Designing a Minibinder Against a 2'-5' RNA Ligase Family Protein

The target is a 2'-5' RNA ligase family protein from Aeromicrobium, and the sequence shown may be only one domain of it. Its binding site poses a mixed chemical problem. Several arginines give it strong positive charge, which favors acidic partners, while leucine, phenylalanine, valine and tryptophan side chains offer greasy patches that favor nonpolar ones. Between them run stretches of exposed backbone that can be hydrogen bonded. A small binder must answer all three demands at once.

Both the structures and the binding outcomes described here were computed, not measured in a laboratory.

Target sequence: MPQTIELTLDDELDSAVRAEWEVLAAAGLPSQALHLGLTNAPHVTLGVASALDAATAGRLTAVPLPDQIRLGGLLVFRGRRSSVVSRAVIPSAALLATHAAVDAAMAGAPGRPDLTRPGRWTPHVTLARRLDDARLAQALDLLADIPRELVGEPSALRHWDSDAKAVRVLRAR
Starting binder sequence: DDDDSYLSELLGDPDYEQYVIPLPNGDSIEIDVYPMHYDNYIYIEIYLVTDDGIDFIAIFVFEDNN

In the starting model, the binder's helix set Leu7, Leu10 and Leu11 against the target's Phe77, Val84 and Leu115. Binder acids Glu30 and Asp32 formed salt bridges with target Arg130, and a loop and strand carrying Asp39 and Tyr43 lined the target's segment from His35 to Thr39. This design was the first parent.

Trial 1 combined L7S, L11I, E45M and Y47M. The way I see it, this set was a large predicted loss for binding, so the parent stayed. In the parent, helix residues Leu7 and Leu11 both packed on target Phe77, strand residue Glu45 hydrogen bonded to target His35, and Tyr47 packed on target Pro30 and Arg130. The variant's placement was too uncertain to read new contacts. Polar serine probably suited the greasy Phe77 poorly, though four mutations came together.

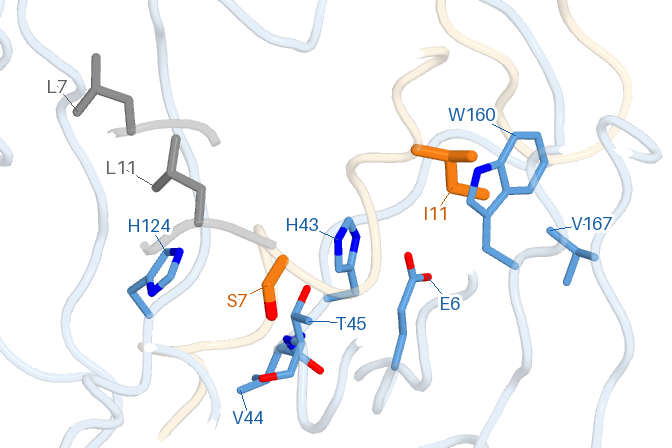
Close-up of L7S and L11I near target residues Val44, His124 and Trp160, with the old side chain in gray, the new one in orange, the target in blue, and the variant laid onto the parent's pose. In every panel, a dashed line is a polar contact in that particular model; the text counts only contacts that most of the models share.

Introduced into the parent in trial 2, E9L, D13Q, Y43F and I54V produced a predicted loss in binding, and the parent was retained. Helix residue Glu9 had hydrogen bonded through its side chain to the backbone of target Asp114 and Leu115, and strand residue Tyr43 likewise to Leu36 and Gly37. Strand residue Ile54 packed on target Arg81, while loop residue Asp13 only grazed Arg129. No new pose could be trusted, but leucine and phenylalanine cannot make those side-chain hydrogen bonds, which may have contributed.

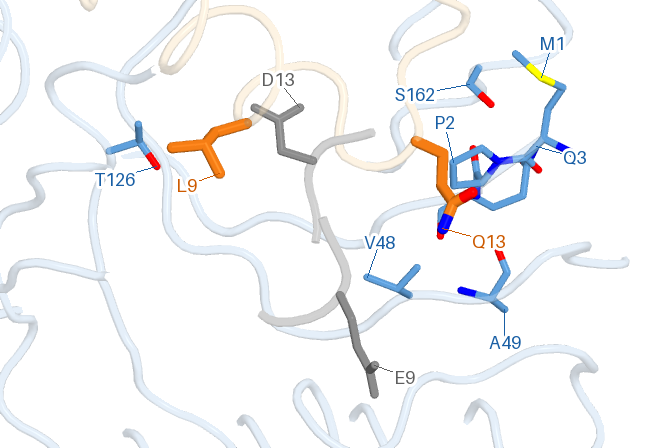
Close-up of E9L and D13Q near target residues Met1, Pro2 and Val48, with the variant laid onto the parent's pose.

Trial 3, substitution set D3K, P35E, Y47W and F56L; predicted standing against the parent: it underperformed, and was set aside. Loop residue Asp3 had hydrogen bonded to the backbone of target Arg80. On the strands, Pro35 packed on target Lys165, Tyr47 on Pro30 and Arg130, and Phe56 on Pro30 and Leu34. The new arrangement was not resolved reliably. One plausible factor is charge, since D3K put a positive side chain beside an arginine.

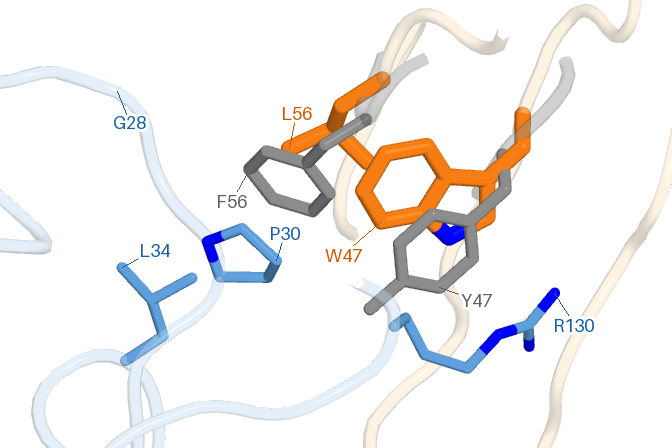
Close-up of Y47W and F56L near target residues Pro30, Leu34 and Arg130, with the variant laid onto the parent's pose.

Modeling suggested in trial 4 that, upon D15T and I59Y, the binder roughly retained its affinity for the target; the parent was not replaced. Loop residue 15 made only slight contact with target Trp160 before, and with Trp160 and Ser162 after. Strand residue 59 packed on target Leu34 either way. Elsewhere, binder Asp1 lost its salt bridge with target Arg80 while Asp3 gained a hydrogen bond to the backbone of Arg81. These small exchanges may have offset one another.

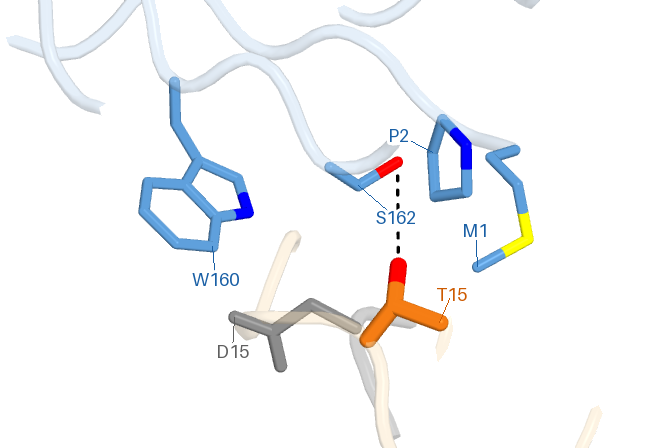
Close-up of D15T near target residues Met1, Pro2, Trp160 and Ser162.

Trial 5 brought L10N, G53F, I54V and I59V. The way I see it, the set was a predicted loss for binding, and the parent carried on. Helix residue Leu10 had packed on target Phe77 and Leu115, Ile54 on Arg81, and Ile59 on Leu34; Gly53 lay just within reach of Asp132. The variant's pose was unreliable. Polar asparagine was probably a poor match for Phe77 and Leu115, but its share cannot be separated.

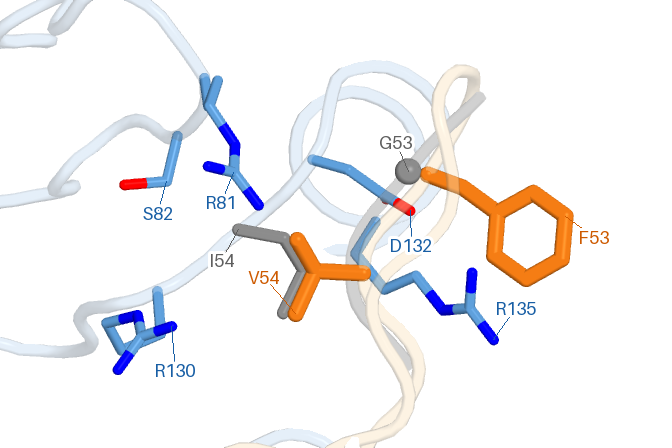
Close-up of I54V and G53F near target residues Arg81, Arg130 and Asp132, with the variant laid onto the parent's pose.

Introduced into the parent in trial 6, L10M and Q18R produced a predicted gain in binding, and the double mutant became the new parent. Met10 still packed on target Phe77 and Leu115, as Leu10 had. On the first strand, Arg18 packed on target Arg130 despite their like charges, where Gln18 had made only slight contact. Binder Leu7 also gained packing on target Val84. That extra nonpolar contact may have helped, but the contacts do not settle the cause.

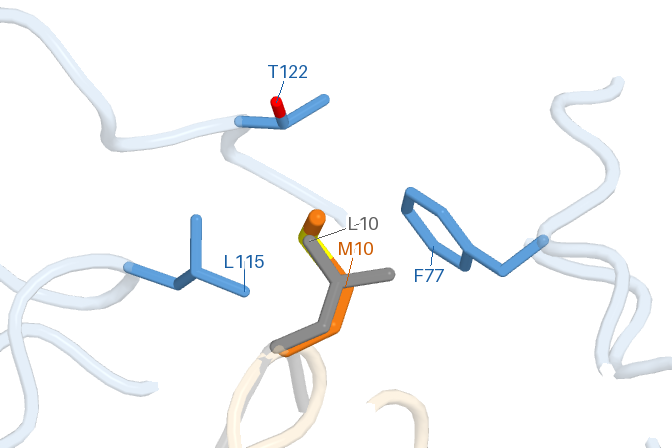
Close-up of L10M near target residues Phe77, Leu115 and Thr122.

Trial 7, substitution set P14L and I54K; predicted standing against the parent: it underperformed by a wide margin, and was dropped. Loop residue Pro14 had merely brushed target Trp160. Ile54 packed on target Arg81 and Arg130, and its backbone hydrogen bonded to Asp132. The variant had no dependable pose. Lysine beside two arginines probably introduced repulsion.

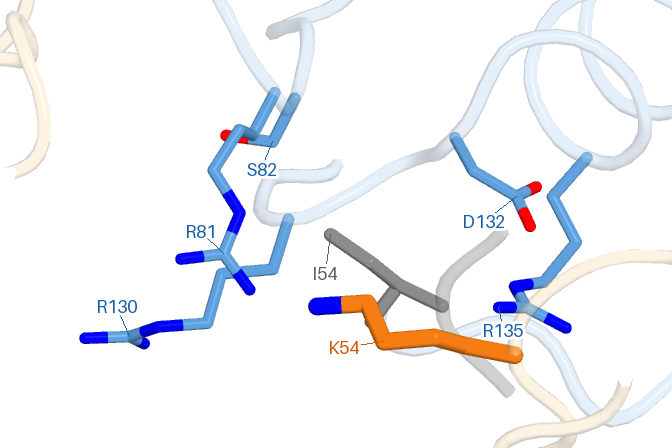
Close-up of I54K near target residues Arg81, Arg130 and Asp132.

Modeling suggested in trial 8 that, upon E9R and E30Q, the binder lost affinity for the target, and the parent held its place. Arg9 lost the hydrogen bonds to the backbone of target Asp114 and Leu115, keeping only slight contact with Pro113. On the second strand, uncharged Gln30 could not keep Glu30's salt bridges with target Arg81 and Arg130. Binder Glu45 gained a salt bridge with Arg130, which apparently did not compensate.

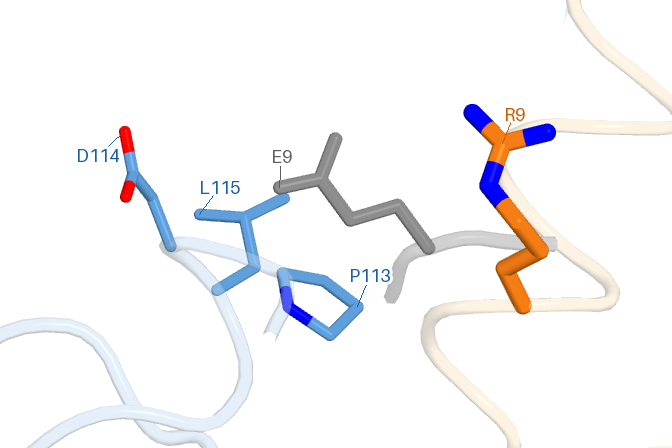
Close-up of E9R near target residues Pro113, Asp114 and Leu115.

Trial 9 paired L7F with I54L. The way I see it, the pair was a predicted loss for binding, leaving the parent unchanged. Phe7 kept Leu7's packing on target Phe77, Gly79 and Val84 and extended to Ser82 and Ser83. Leu54 kept the backbone hydrogen bond to Asp132 and packing on Arg130, but lost Arg81. More contact at one position did not bring stronger predicted binding, and the contacts alone do not explain why.

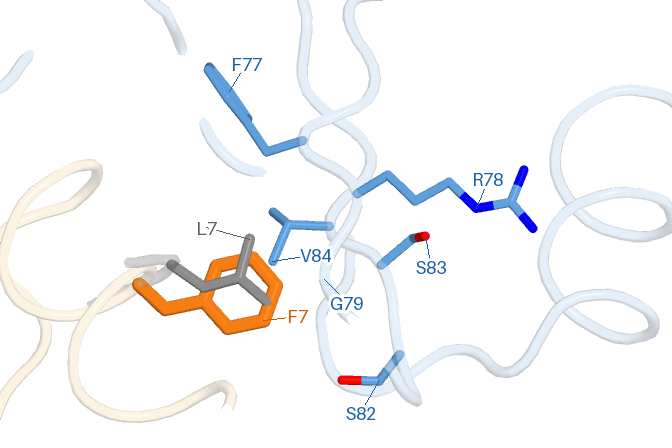
Close-up of L7F near target residues Phe77, Gly79, Ser82 and Val84.

Introduced into the parent in trial 10, M36N and Y38P produced a predicted gain in binding and were carried forward. Met36, on the second strand, had packed on target Lys165; Asn36 made no steady contact. In the following loop, Tyr38 gave up a hydrogen bond to target Glu6 and packing on Thr39, while Pro38 packed on Trp160, Lys165, Ala166 and Val167. Nonpolar proline may suit this partly greasy surface, though the two mutations were not separated.

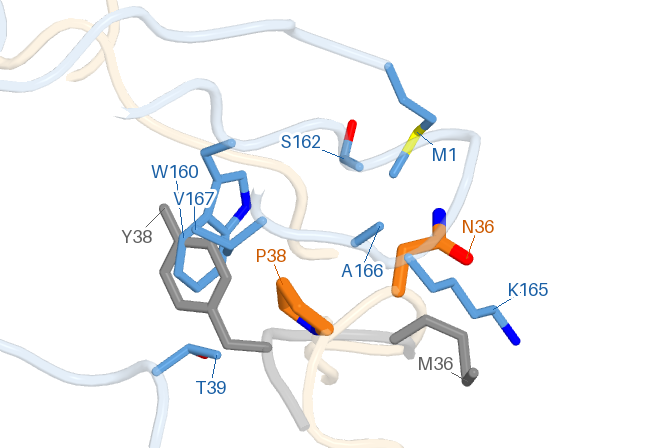
Close-up of Y38P and M36N near target residues Thr39, Trp160, Lys165 and Ala166.

Trial 11, substitution set D3H, G12S, I54R and D64Y; predicted standing against the parent: it underperformed heavily, and the parent remained. Asp3 had hydrogen bonded to the backbone of target Arg80, Arg81 and Ser82, and Ile54 had packed on Arg81 and Arg130. Loop residue Gly12 only skimmed Thr4 and Val48, and Asp64 had no steady contact. The new contacts could not be read with confidence. Arginine at 54 probably met repulsion from the target's arginines.

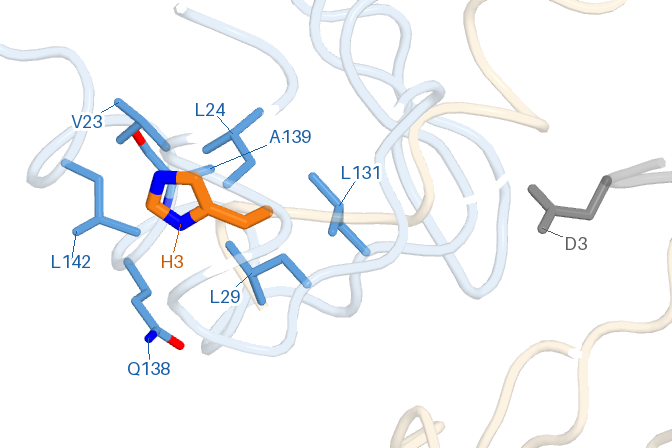
Close-up of D3H near target residues Leu24, Leu29 and Leu131, with the variant laid onto the parent's pose.

Modeling suggested in trial 12 that, upon P14E and E30P, the binder lost affinity for the target, so neither mutation was kept. Glu14 lightly touched target Gly79 and Arg80, whereas Pro14 had lightly touched Arg129. Pro30 made no steady contact, ending Glu30's salt bridges with Arg81 and Arg130. Loss of that charge pairing is a likely factor, but the whole binder settled in a different pose, which blurs the comparison.

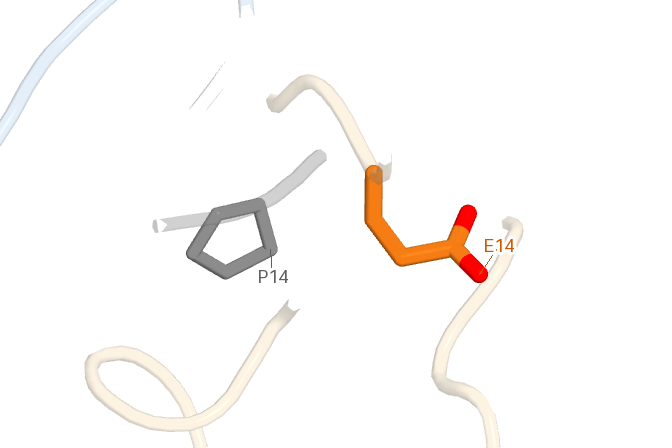
Close-up of P14E, with the parent binder laid onto the new pose and no target residue close enough to be drawn.

Trial 13 joined I44L and V61T. The way I see it, the pair was a predicted gain for binding, and it became the parent. Strand residue 44 had no steady target contact before or after. On the last strand, Thr61 packed on target Leu36, which Val61 had only grazed. Binder Arg18 lost its packing on Arg130. The added contact at Leu36 may have contributed, but the evidence is thin.

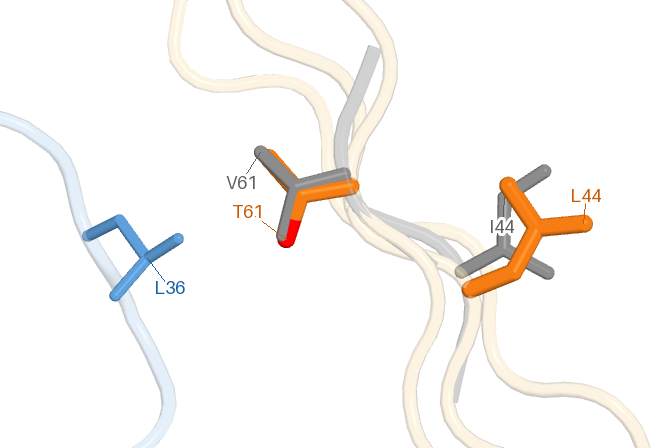
Close-up of V61T and I44L near target residue Leu36.

Introduced into the parent in trial 14, M10L and N36M produced a predicted loss in binding, and the parent was kept. Leu10 packed on target Phe77 and Leu115 just as Met10 had. Position 36 changed more: Asn36 had packed on target Trp160, while Met36 packed on Lys165 instead. That shift may have mattered, though the contacts do not prove it.

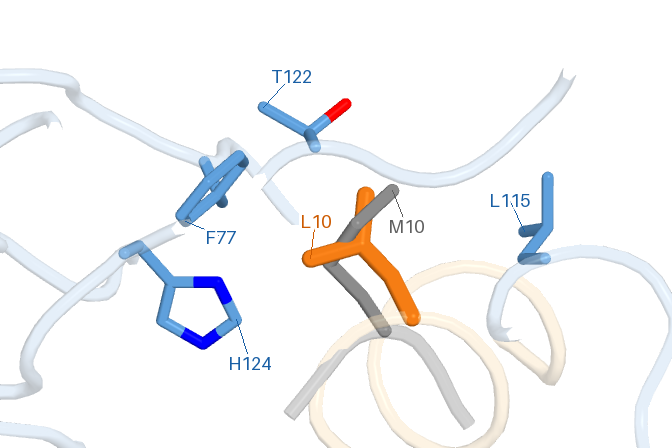
Close-up of M10L near target residues Phe77, Leu115, Thr122 and His124.

Trial 15, substitution set P14G, D15P, P35K and N65D; predicted standing against the parent: it outperformed, and took over as parent. Gly14 grazed target Arg129 rather than Pro2. Pro15 lost Asp15's hydrogen bond to the backbone of Met1 and its packing on Pro2. Lys35 lightly touched Trp160, and residue 65 stayed free of steady contact. Elsewhere, binder Tyr16 packed on Met1, Asn36 hydrogen bonded to Thr39, and His37 to the backbone of Ser162. These indirect gains may have outweighed the local loss.

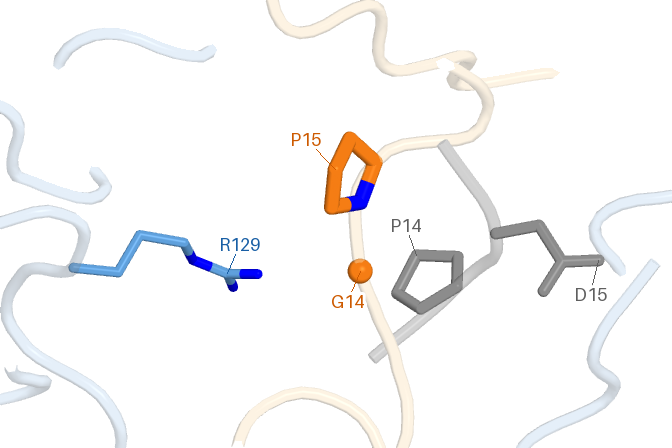
Close-up of D15P and P14G near target residue Arg129, with the parent binder laid onto the new pose.

Modeling suggested in trial 16 that, upon M10L and D55K, the binder roughly retained its affinity for the target, and the parent was left in place. Leu10 kept packing on target Phe77 but lost Leu115. On the fourth strand, Lys55 still packed on target Arg135 but replaced a salt bridge with like charges. Binder His37 also exchanged its hydrogen bond to Ser162 for packing on Met1 and Lys165. Why the lost salt bridge cost so little is not evident from the contacts.

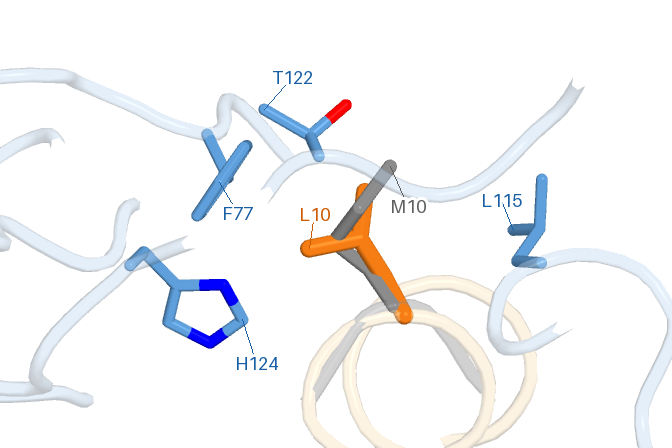
Close-up of M10L near target residues Phe77, Leu115, Thr122 and His124.

Trial 17 coupled Y6F with Y43D. The way I see it, the pair was a large predicted loss for binding, and the parent stood. Helix residue 6 packed on target Leu115 either way. Asp43 lost Tyr43's packing on His35 and Leu36 and its hydrogen bond to the backbone of Leu36, gaining only one to His35. Binder Glu9 also lost its hydrogen bonds to the backbone of Asp114 and Leu115. A small charged side chain probably replaces an aromatic one poorly beside Leu36.

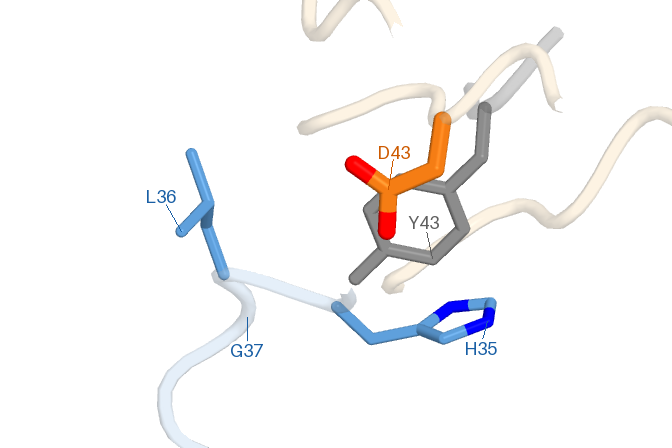
Close-up of Y43D near target residues His35, Leu36 and Gly37.

Introduced into the parent in trial 18, L7Y, E30R, Y34F and P38E produced a large predicted loss in binding, and none was adopted. Leu7 had packed on target Phe77, Gly79 and Val84, Glu30 had bridged to Arg130, Tyr34 had packed on His35 and Arg129, and Pro38 on Thr39, Trp160 and Ala166. The variant's pose was not credible. E30R probably turned attraction to Arg130 into repulsion, but the four effects cannot be divided.

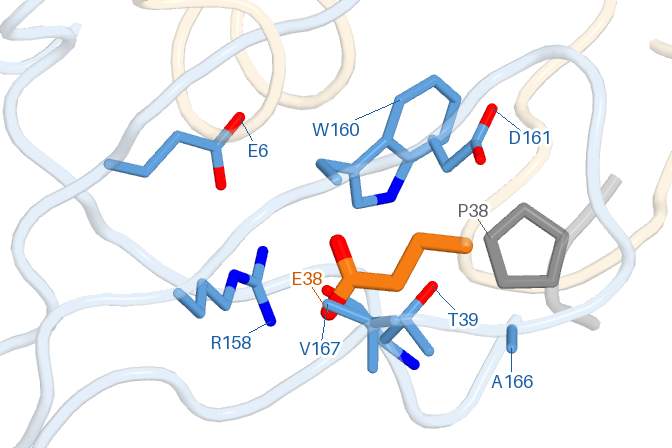
Close-up of P38E near target residues Thr39, Trp160 and Ala166, with the variant laid onto the parent's pose.

Trial 19, substitution set R18Y, D39L, Y41I and E45P; predicted standing against the parent: it underperformed by a large margin, and the parent was unchanged. Loop residue Asp39 had hydrogen bonded to Thr39 and to the backbone of Leu38 and Thr39 on the target. Tyr41 packed on Leu36 and Gly37, Glu45 hydrogen bonded to His35, and Arg18 packed on Arg130. No firm new contacts emerged. Leucine cannot replace Asp39's side-chain hydrogen bonds, a probable part of the loss.

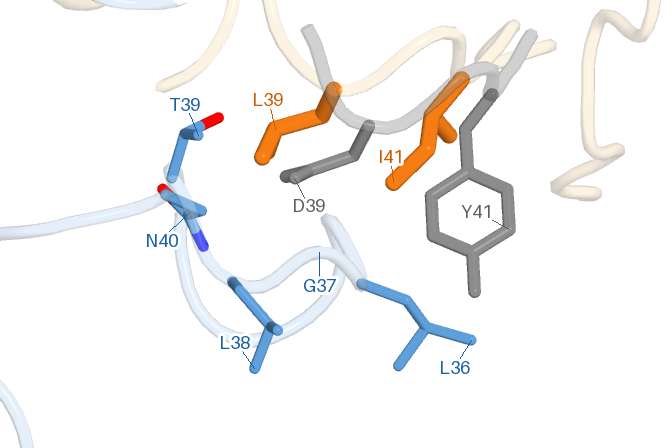
Close-up of D39L and Y41I near target residues Leu36, Gly37, Leu38 and Thr39, with the variant laid onto the parent's pose.

The best design overall was the one formed in trial 15, with a large predicted improvement over the start.

Final binder sequence: DDDDSYLSEMLGDGPYERYVIPLPNGDSIEIDVYKNHPDNYIYLEIYLVTDDGIDFIAIFTFEDDN

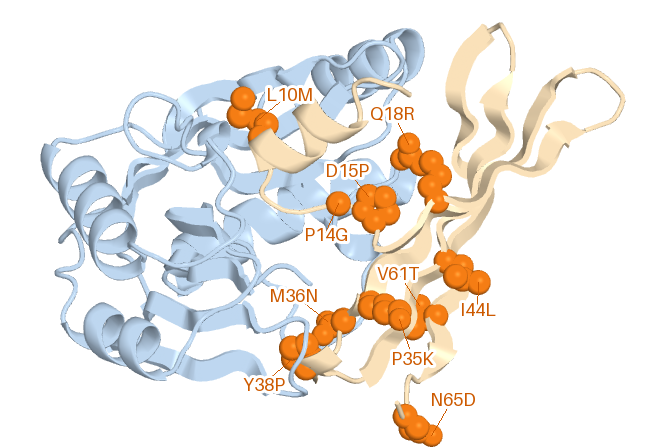
The whole final complex, with the target in pale blue, the binder in pale orange, and side chains that differ from the start shown as orange spheres.

For this target, the predictions favor a binder that matches each patch in kind. Against Phe77, Val84 and Leu115, they favor nonpolar helix residues: leucine at 7 and 11, and methionine or leucine at 10. Serine, phenylalanine and tyrosine at 7 all appeared in losing sets, so neither polarity nor extra bulk is favored there. Glutamate at 9 suits the backbone at Asp114 and Leu115; leucine and arginine both accompanied losses.

Facing the arginines, an acid at 30 is the most consistent request, since glutamine, proline and arginine there all came with losses. Aspartate at 3 has similar, less certain support. At 54, isoleucine is favored: valine and leucine accompanied losses, and lysine and arginine large ones. Position 55 is a caution against treating every salt bridge as essential, because lysine was tolerated there alongside M10L.

Along the segment from His35 to Thr39, the predictions favor tyrosine at 43 and, more tentatively, aspartate at 39 and tyrosine at 41. Near Trp160 and Ala166, proline at 38 and asparagine at 36 are favored over the original tyrosine and methionine, though these mutations never appeared alone. Above all, the predictions advise against adding positive charge beside Arg81 and Arg130, removing side chains that hydrogen bond to the target's backbone, or assuming that more contact means better binding. Since most mutations were tried in groups, these are preferences to test rather than rules.